# Side-chain swaps in a minibinder against a BppU N-terminal domain-containing protein

Target, a Streptosporangiaceae protein (possibly a single domain of it): MAGIYRLKIDQGSTVKRALRWLRNGVPVDLTGAKARMEIRTSAGGTLLHRLDTINGGLVLGGTDGTIQILIPAAASTAWGTLQGVYDLEVIFPDETVTRLIQGTVAISAEVTTGE

Starting design, an 80-residue minibinder: DEKNFIFNVNPDFNIEEAEKKAEKVIEKIKKGEEPSEEEWEILAYYAAIKEYEKYKKLTGSDEPVVFIMDKESILDILGL

Predicted structure:
Amino acid sequence: MAGIYRLKIDQGSTVKRALRWLRNGVPVDLTGAKARMEIRTSAGGTLLHRLDTINGGLVLGGTDGTIQILIPAAASTAWGTLQGVYDLEVIFPDETVTRLIQGTVAISAEVTTGE
Amino acid sequence: DEKNFIFNVNPDFNIEEAEKKAEKVIEKIKKGEEPSEEEWEILAYYAAIKEYEKYKKLTGSDEPVVFIMDKESILDILGL
């Protein structure tokens, strides 16, 4: 079952989050794996942002069991909502899919606006 | 049971406080008692801090890290 983690971000800010996954006493070997993460308004709702190992929004650390989540500042500036939901899936070379984490995204709105 | 424990570790943690809370639960385990869900979270947080200290020493980084760990990893980190 996926672990629940609430992701907090400041709208218009670059987001970098480091994850480290340990299982059976060792870092999970992510060599050759792929990962994907979608942020939506709700389950089955409008897609706000997609991250994966192809577009560079998710970077895997091989034998270190690490995952970097990278969201550019411009992405959240364009979102029409201050709340969302997400999940992050890892696809191993044997095609096993593990939903590692899921939860809500809480977006802190920009107070200062341009003129 | 394949429950993962998830903790965000920031570099301003208090390891002495986490260790003190964990001591009572560790004593329960050594007596053969099963920790409650809340007690597993106490162990998990202490294990995450210890793992973060290793990460910080090896990488030189002060960035926060979210740890995802199963019970086996928690016990292994704590030497239990």

The site centred on the target strand running from K16 to R23. The binder's second strand paired with it through backbone hydrogen bonds, from V66 to target A18 and R20 and from I68 to target R20 and L22. Around this pairing, the binder's first strand lay against target G3 and Y5, its second helix reached target R20 and L22, and its third helix met the target loop at N24 and G25.

All structures and binding changes were computed by a prediction model, not measured in the lab. Each step applied one or more swaps to the baseline, the best design up to that point, and was compared with it.

## The paired strand and its flanks

Step 1 combined E to Y at position 51, I to W at 68, M to I at 69 and D to Y at 70, and was predicted to impair binding severely. The model could not place this variant reliably, so its contacts were unknown. The swaps removed binder E51's salt bridge with target R20 and put a large ring where I68 had fitted against target L19, W21 and L100. Crowding was plausible, but no single swap could be blamed.

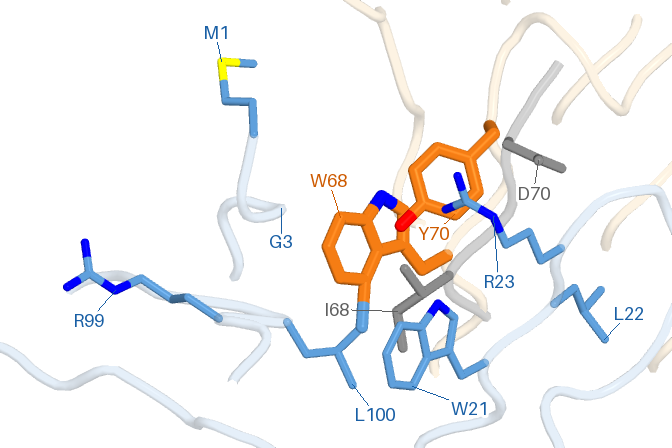
I to W at 68 and D to Y at 70 near target W21, L22, R23 and L100, with old side chains gray, new ones orange and target residues blue. Only one of the repeated predictions is pictured each time, with dashes for its possible hydrogen bonds; the text counts only contacts that most of the models share.

Step 2 changed I to V at position 6, E to R at 51, F to M at 67 and M to F at 69. The variant was inferior by the score. Binder R51 still touched target L22 but could not form the salt bridge with target R20, a like charge. Binder S73 also lost its packing on target L22 and its hydrogen bond to the R23 backbone. New hydrogen bonds from binder E2 and N4 to target M1 evidently did not compensate.

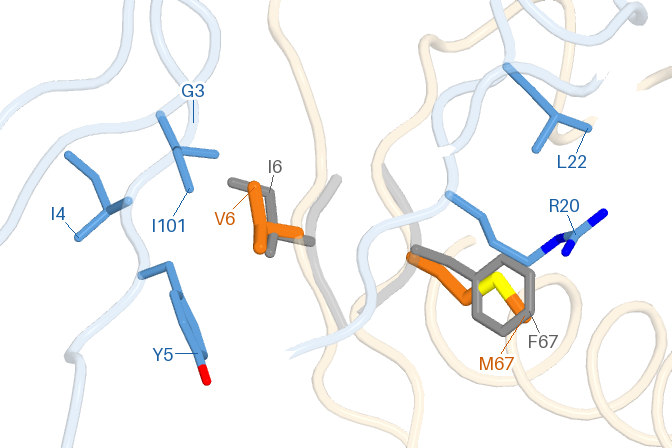
I to V at 6 and F to M at 67, with target G3, Y5, R20 and L22.

Step 3, with I to V at position 6, Y to D at 55, M to Y at 69 and S to G at 73, was predicted to be strongly deleterious. No dependable complex emerged. In the baseline, binder S73 had hydrogen-bonded to the target backbone from L22 to G25. Glycine has no hydroxyl to offer and tends to destabilize helices, although its share of the loss was not isolated.

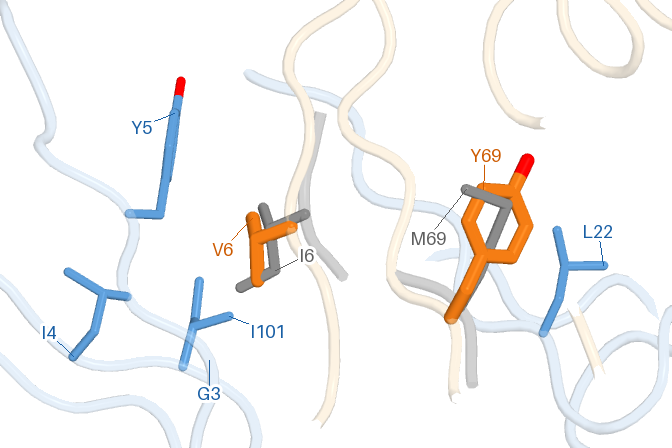
I to V at 6 and M to Y at 69, with target G3, Y5 and L22.

Step 4 swapped E to H at position 63, F to M at 67, I to M at 68 and D to L at 76, and was predicted to weaken binding. Binder M68 kept the strand's backbone bonds and reached target I101 but no longer packed on L19. Binder M67 only grazed target R20, where the phenyl ring had rested, and L76 added a contact with target N24. The flexible methionines may have fitted the strand less snugly than the residues they replaced.

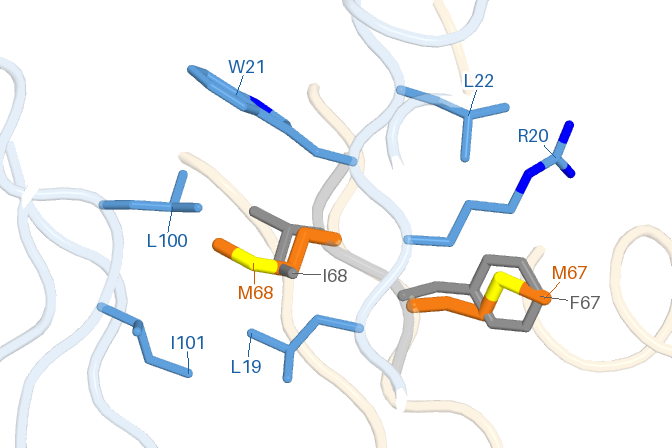
I to M at 68 and F to M at 67, with target L19, R20, W21, L100 and I101.

In step 5, M to K at position 69 alone was predicted to impair binding sharply. The lysine still lay against target L22, but binder S73 lost its contact with that leucine and its bond to the target R23 backbone. A charge beside a hydrophobic side chain is costly, and it may also have disturbed the neighbouring helix. Binder S73 had lost the same contacts when F69 was present in step 2, suggesting that shape mattered here too.

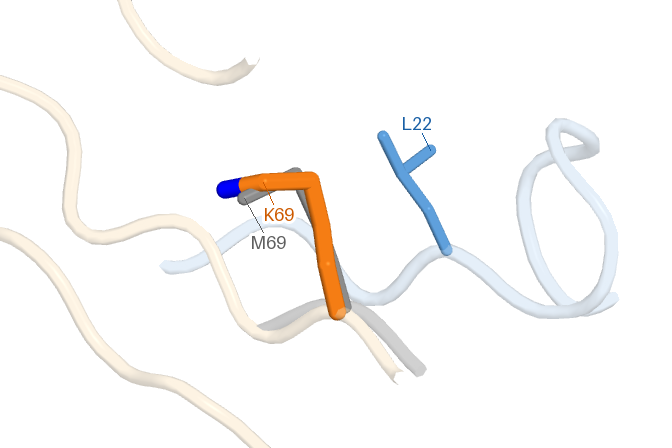
M to K at 69, with target L22.

Step 6 brought together V to I at position 66, I to A at 68, D to A at 70 and E to L at 72, and was far inferior by the score. Binder I66 added a contact with target R17, but A68 retained only target W21 of its three packing partners. Binder A70 gave up the packing on target R23 and the bond to the N24 backbone, while L72 hardly reached target N24. The strand pairing survived, so backbone bonds apparently could not make up for the lost side-chain contacts.

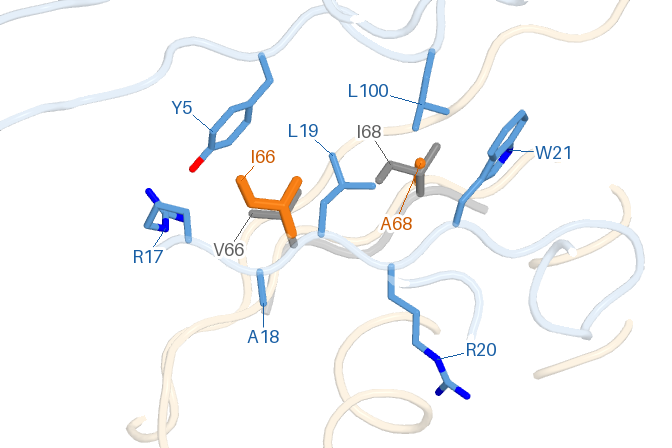
V to I at 66 and I to A at 68, with target Y5, R17, L19, W21 and L100.

Step 7, Y to A at position 55, was predicted to be neutral. The tyrosine had only brushed target R20 and the alanine made no consistent contact, so there had probably been little to lose.

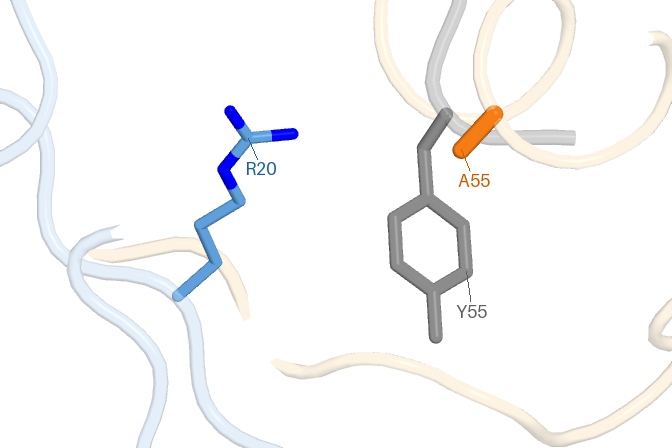
Y to A at 55, with target R20.

Step 8, V to I at position 66, was predicted to improve binding, and the variant became the baseline. Isoleucine kept the packing on target Y5 and L19 and both backbone bonds, and extended to target R17. Binder N8 also gained a hydrogen bond to that arginine. One extra carbon probably filled spare room while preserving the β-branching that suits a strand. The loss in step 6 therefore seemed to stem from the other three swaps.

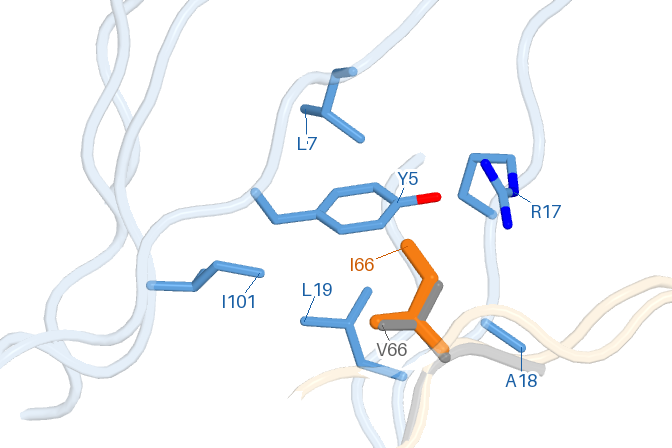
V to I at 66, with target Y5, L7, R17, A18 and L19.

Step 9 changed V to E at position 65, I to F at 66, E to D at 72 and D to G at 76. It was predicted to weaken binding greatly. Binder F66 touched the same target residues as isoleucine, but the bond from binder N8 to target R17 disappeared. Binder E65 formed a salt bridge with target R20 while E51 lost its own, so one ion pair merely replaced another. Binder D72 and G76 largely withdrew from target N24 and G25, leaving several possible causes.

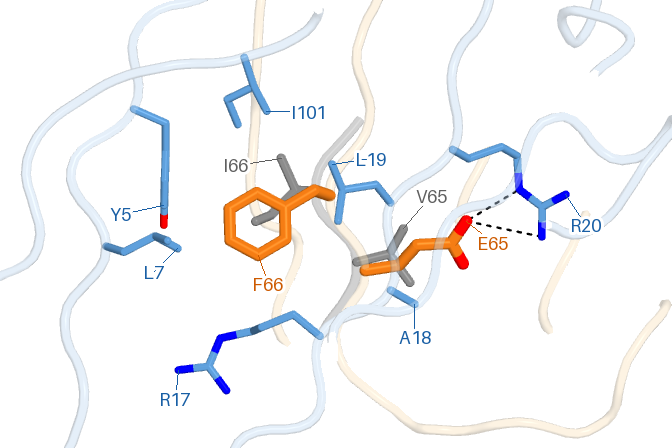
I to F at 66 and V to E at 65, with target Y5, R17, A18, L19 and R20.

## The first strand and the loop-facing helix

Step 10 combined I to S at position 6, E to R at 51, F to M at 67 and S to I at 73, and was predicted to be highly deleterious. The binder's placement was too uncertain to read contacts from. The swaps put a polar group where binder I6 had packed on target G3, Y5 and I101, set a positive charge near target R20 and removed the hydroxyl at binder position 73. Any of these could have contributed.

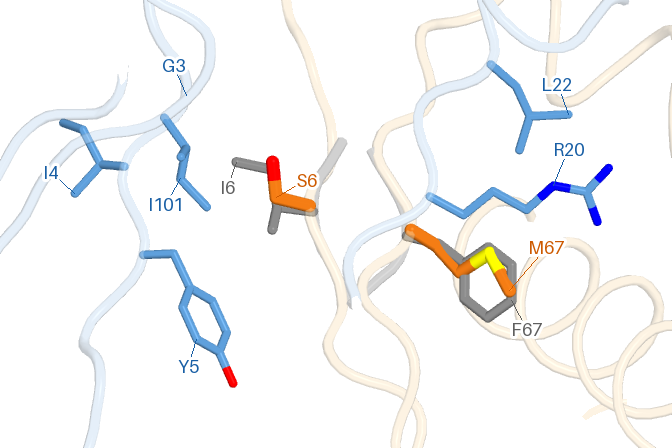
I to S at 6 and F to M at 67, laid onto the baseline's pose, with target G3, Y5, R20 and I101.

In step 11, I to V at position 6 left predicted binding essentially unchanged. Valine stayed on target G3 and Y5 but fell short of I101, while binder N4 gained a hydrogen bond to the target M1 backbone. Either branched hydrophobic residue appeared adequate, and the baseline kept isoleucine.

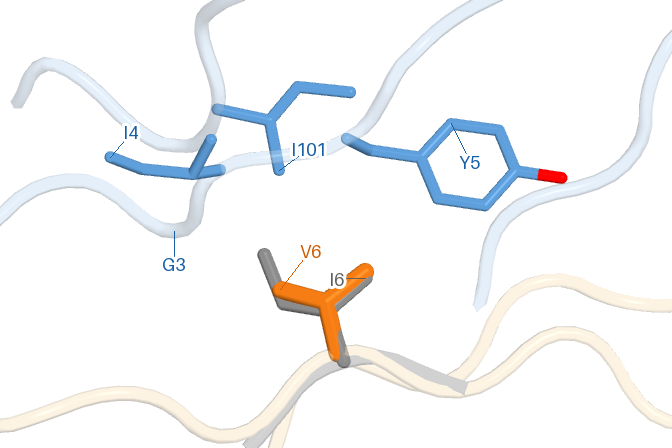
I to V at 6, with target G3, I4, Y5 and I101.

Step 12, S to N at position 73, was predicted to impair binding markedly. Serine had bonded to the backbone of target R23, N24 and G25. Asparagine packed on target L22 and R23 but kept only the bond to R23. Polarity alone was thus insufficient, and the loop seemed to need a hydroxyl on a very short side chain.

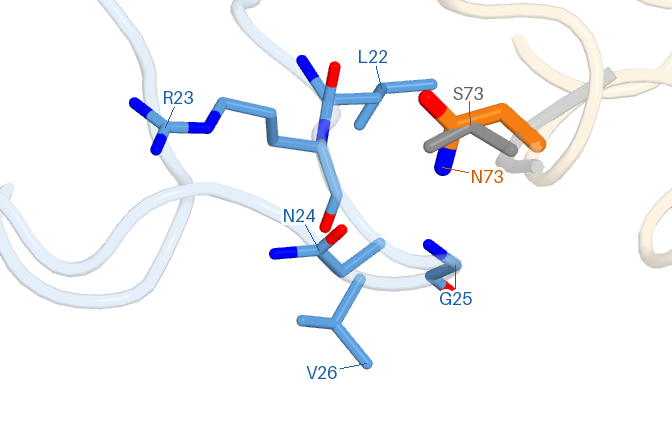
S to N at 73, with target L22, R23, N24 and G25.

Step 13 swapped Y to L at position 55, I to M at 68, M to F at 69 and S to D at 73, and was much inferior by the score. The model settled on no trustworthy arrangement. Aspartate is about the size of asparagine and normally cannot donate a hydrogen bond, so a poor fit to the target loop was plausible. The changes at binder positions 68 and 69 had also appeared in earlier inferior variants.

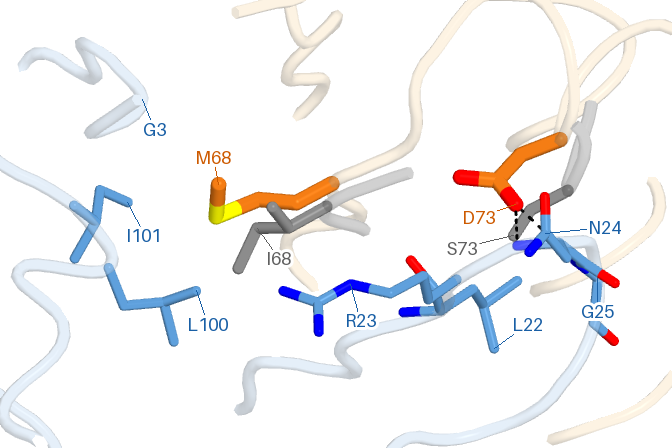
I to M at 68 and S to D at 73, with target L22, R23, N24, G25 and L100.

Step 14, comprising E to P at position 51, E to R at 63, M to L at 69 and S to A at 73, was predicted to weaken binding severely. Again the bound position could not be established. Proline removed the partner of target R20 and could have distorted the binder's second helix, while alanine lacked the hydroxyl that had engaged the target loop. These effects could not be separated.

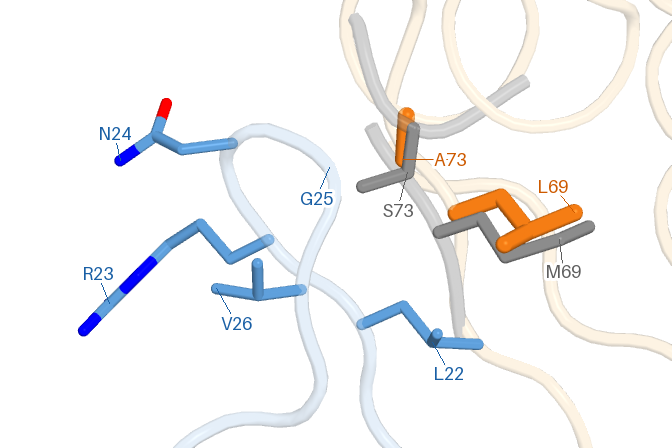
S to A at 73 and M to L at 69, laid onto the baseline's pose, with target L22, R23, N24 and G25.

## The rim and the surroundings of target R20

Step 15, L to K at position 58, was predicted to be neutral. The leucine had made no lasting contact, and the lysine only skimmed target D64. The opposite charges formed no salt bridge, and the swap was not kept.

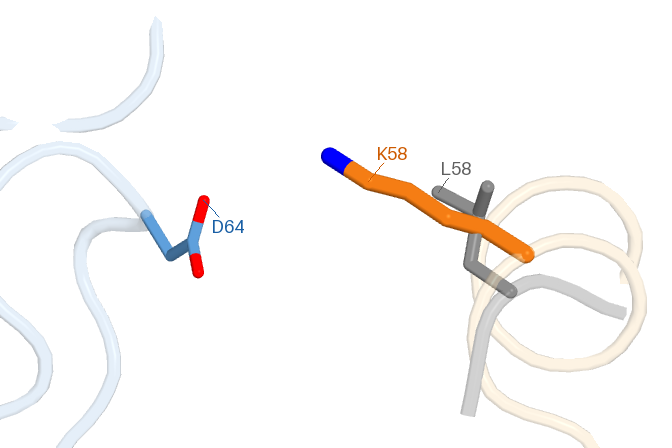
L to K at 58, with target D64.

Step 16, V to I at position 65, made no appreciable difference to the score. Packing on target A18 gave way to glancing contacts with A18, L19 and R20. Neighbouring side chains on a strand point to opposite faces, which may explain why the swap that helped at binder position 66 did nothing here.

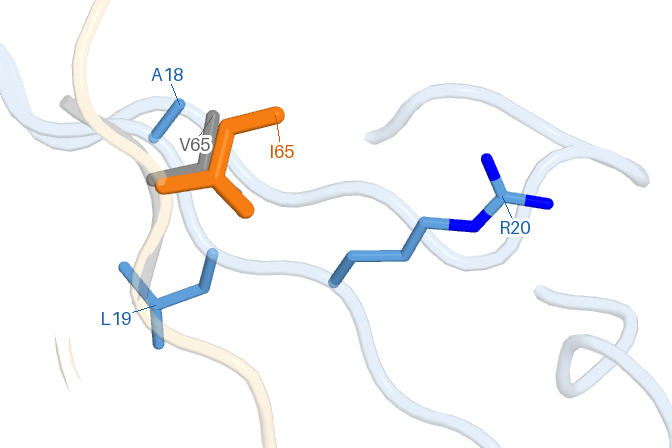
V to I at 65, with target A18, L19 and R20.

In step 17, D to N at position 76 was predicted to have little effect on binding. Both residues packed on target G25, suggesting that this contact did not need a negative charge. The baseline was retained.

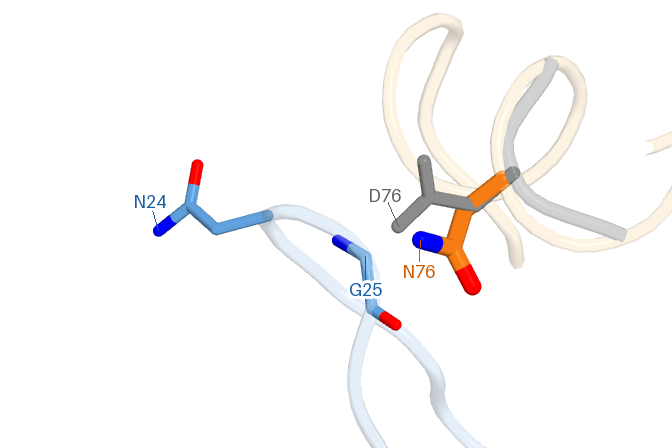
D to N at 76, with target N24 and G25.

Step 18 combined E to G at position 2, I to V at 6, Y to W at 55 and V to I at 65. It was predicted to strengthen binding, and all four swaps entered the baseline. Binder W55 packed on target R20, D64 and T66, where tyrosine had made only marginal contacts, and a broad indole ring suits the flat face of an arginine. Binder G2 and N4 hydrogen-bonded to the target M1 backbone, and binder E63 gained a salt bridge with target K16. The swaps at 6 and 65 had been neutral alone, which pointed to G2, W55 or the combination without proving any of them responsible.

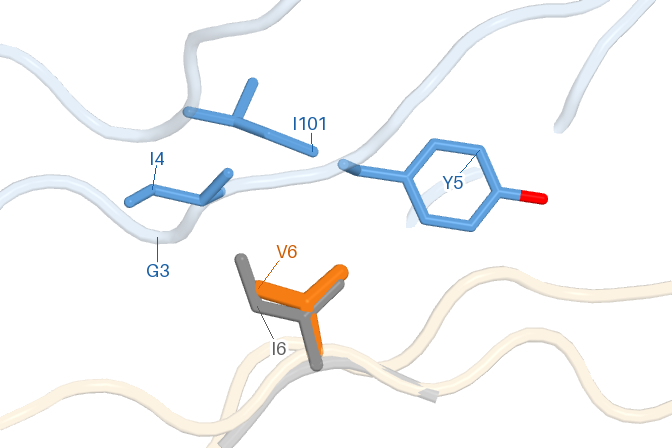
I to V at 6, with target G3, I4, Y5 and I101.

Step 19, E to I at position 51, was predicted to be deleterious and was not kept. Isoleucine preserved the packing on target L22 but could not form the salt bridge with R20, and the bridge between binder E63 and target K16 also lapsed. Together with the earlier combinations carrying Y, R or P here, this suggested that the negative charge mattered.

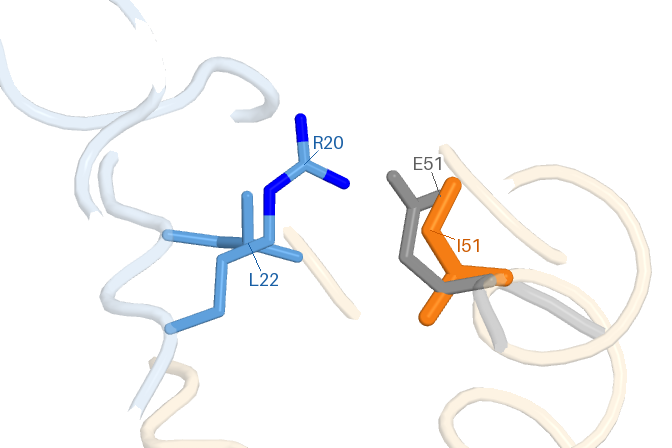
E to I at 51, with target R20 and L22.

## The complete interface

The best design came from step 18 and was superior to the start by the score, with a confidently modelled interface. It carried E to G at position 2, I to V at 6, Y to W at 55, V to I at 65 and V to I at 66.

Final design: DGKNFVFNVNPDFNIEEAEKKAEKVIEKIKKGEEPSEEEWEILAYYAAIKEYEKWKKLTGSDEPIIFIMDKESILDILGL

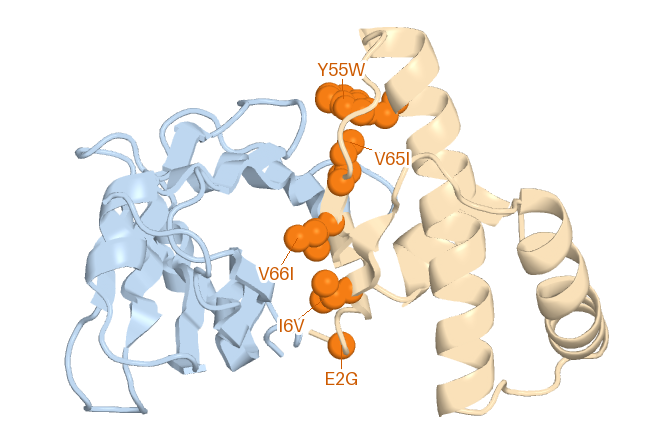
The whole final complex, with the target pale blue, the binder pale orange and side chains that differ from the start as orange spheres.

The predictions favor a binder strand paired with target A18, R20 and L22 and lined with well-fitted hydrophobic side chains. Isoleucine at binder position 66 covers target Y5, R17 and L19, and methionine at 69 rests on target L22. Binder F67, I68 and D70 also appear worth keeping, although they were changed only in combinations.

Beside the strand, the predictions favor serine at binder position 73 for the target R23 to G25 backbone and glutamate at 51 for target R20. Tryptophan at 55 and glycine at 2 are supported only as part of a group. The binder has more latitude at 6 and 65 (valine or isoleucine), 58 (leucine or lysine) and 76 (aspartate or asparagine). The changes to avoid are a positive charge at 69, a larger side chain or loss of the hydroxyl at 73, and removal of the acid at 51.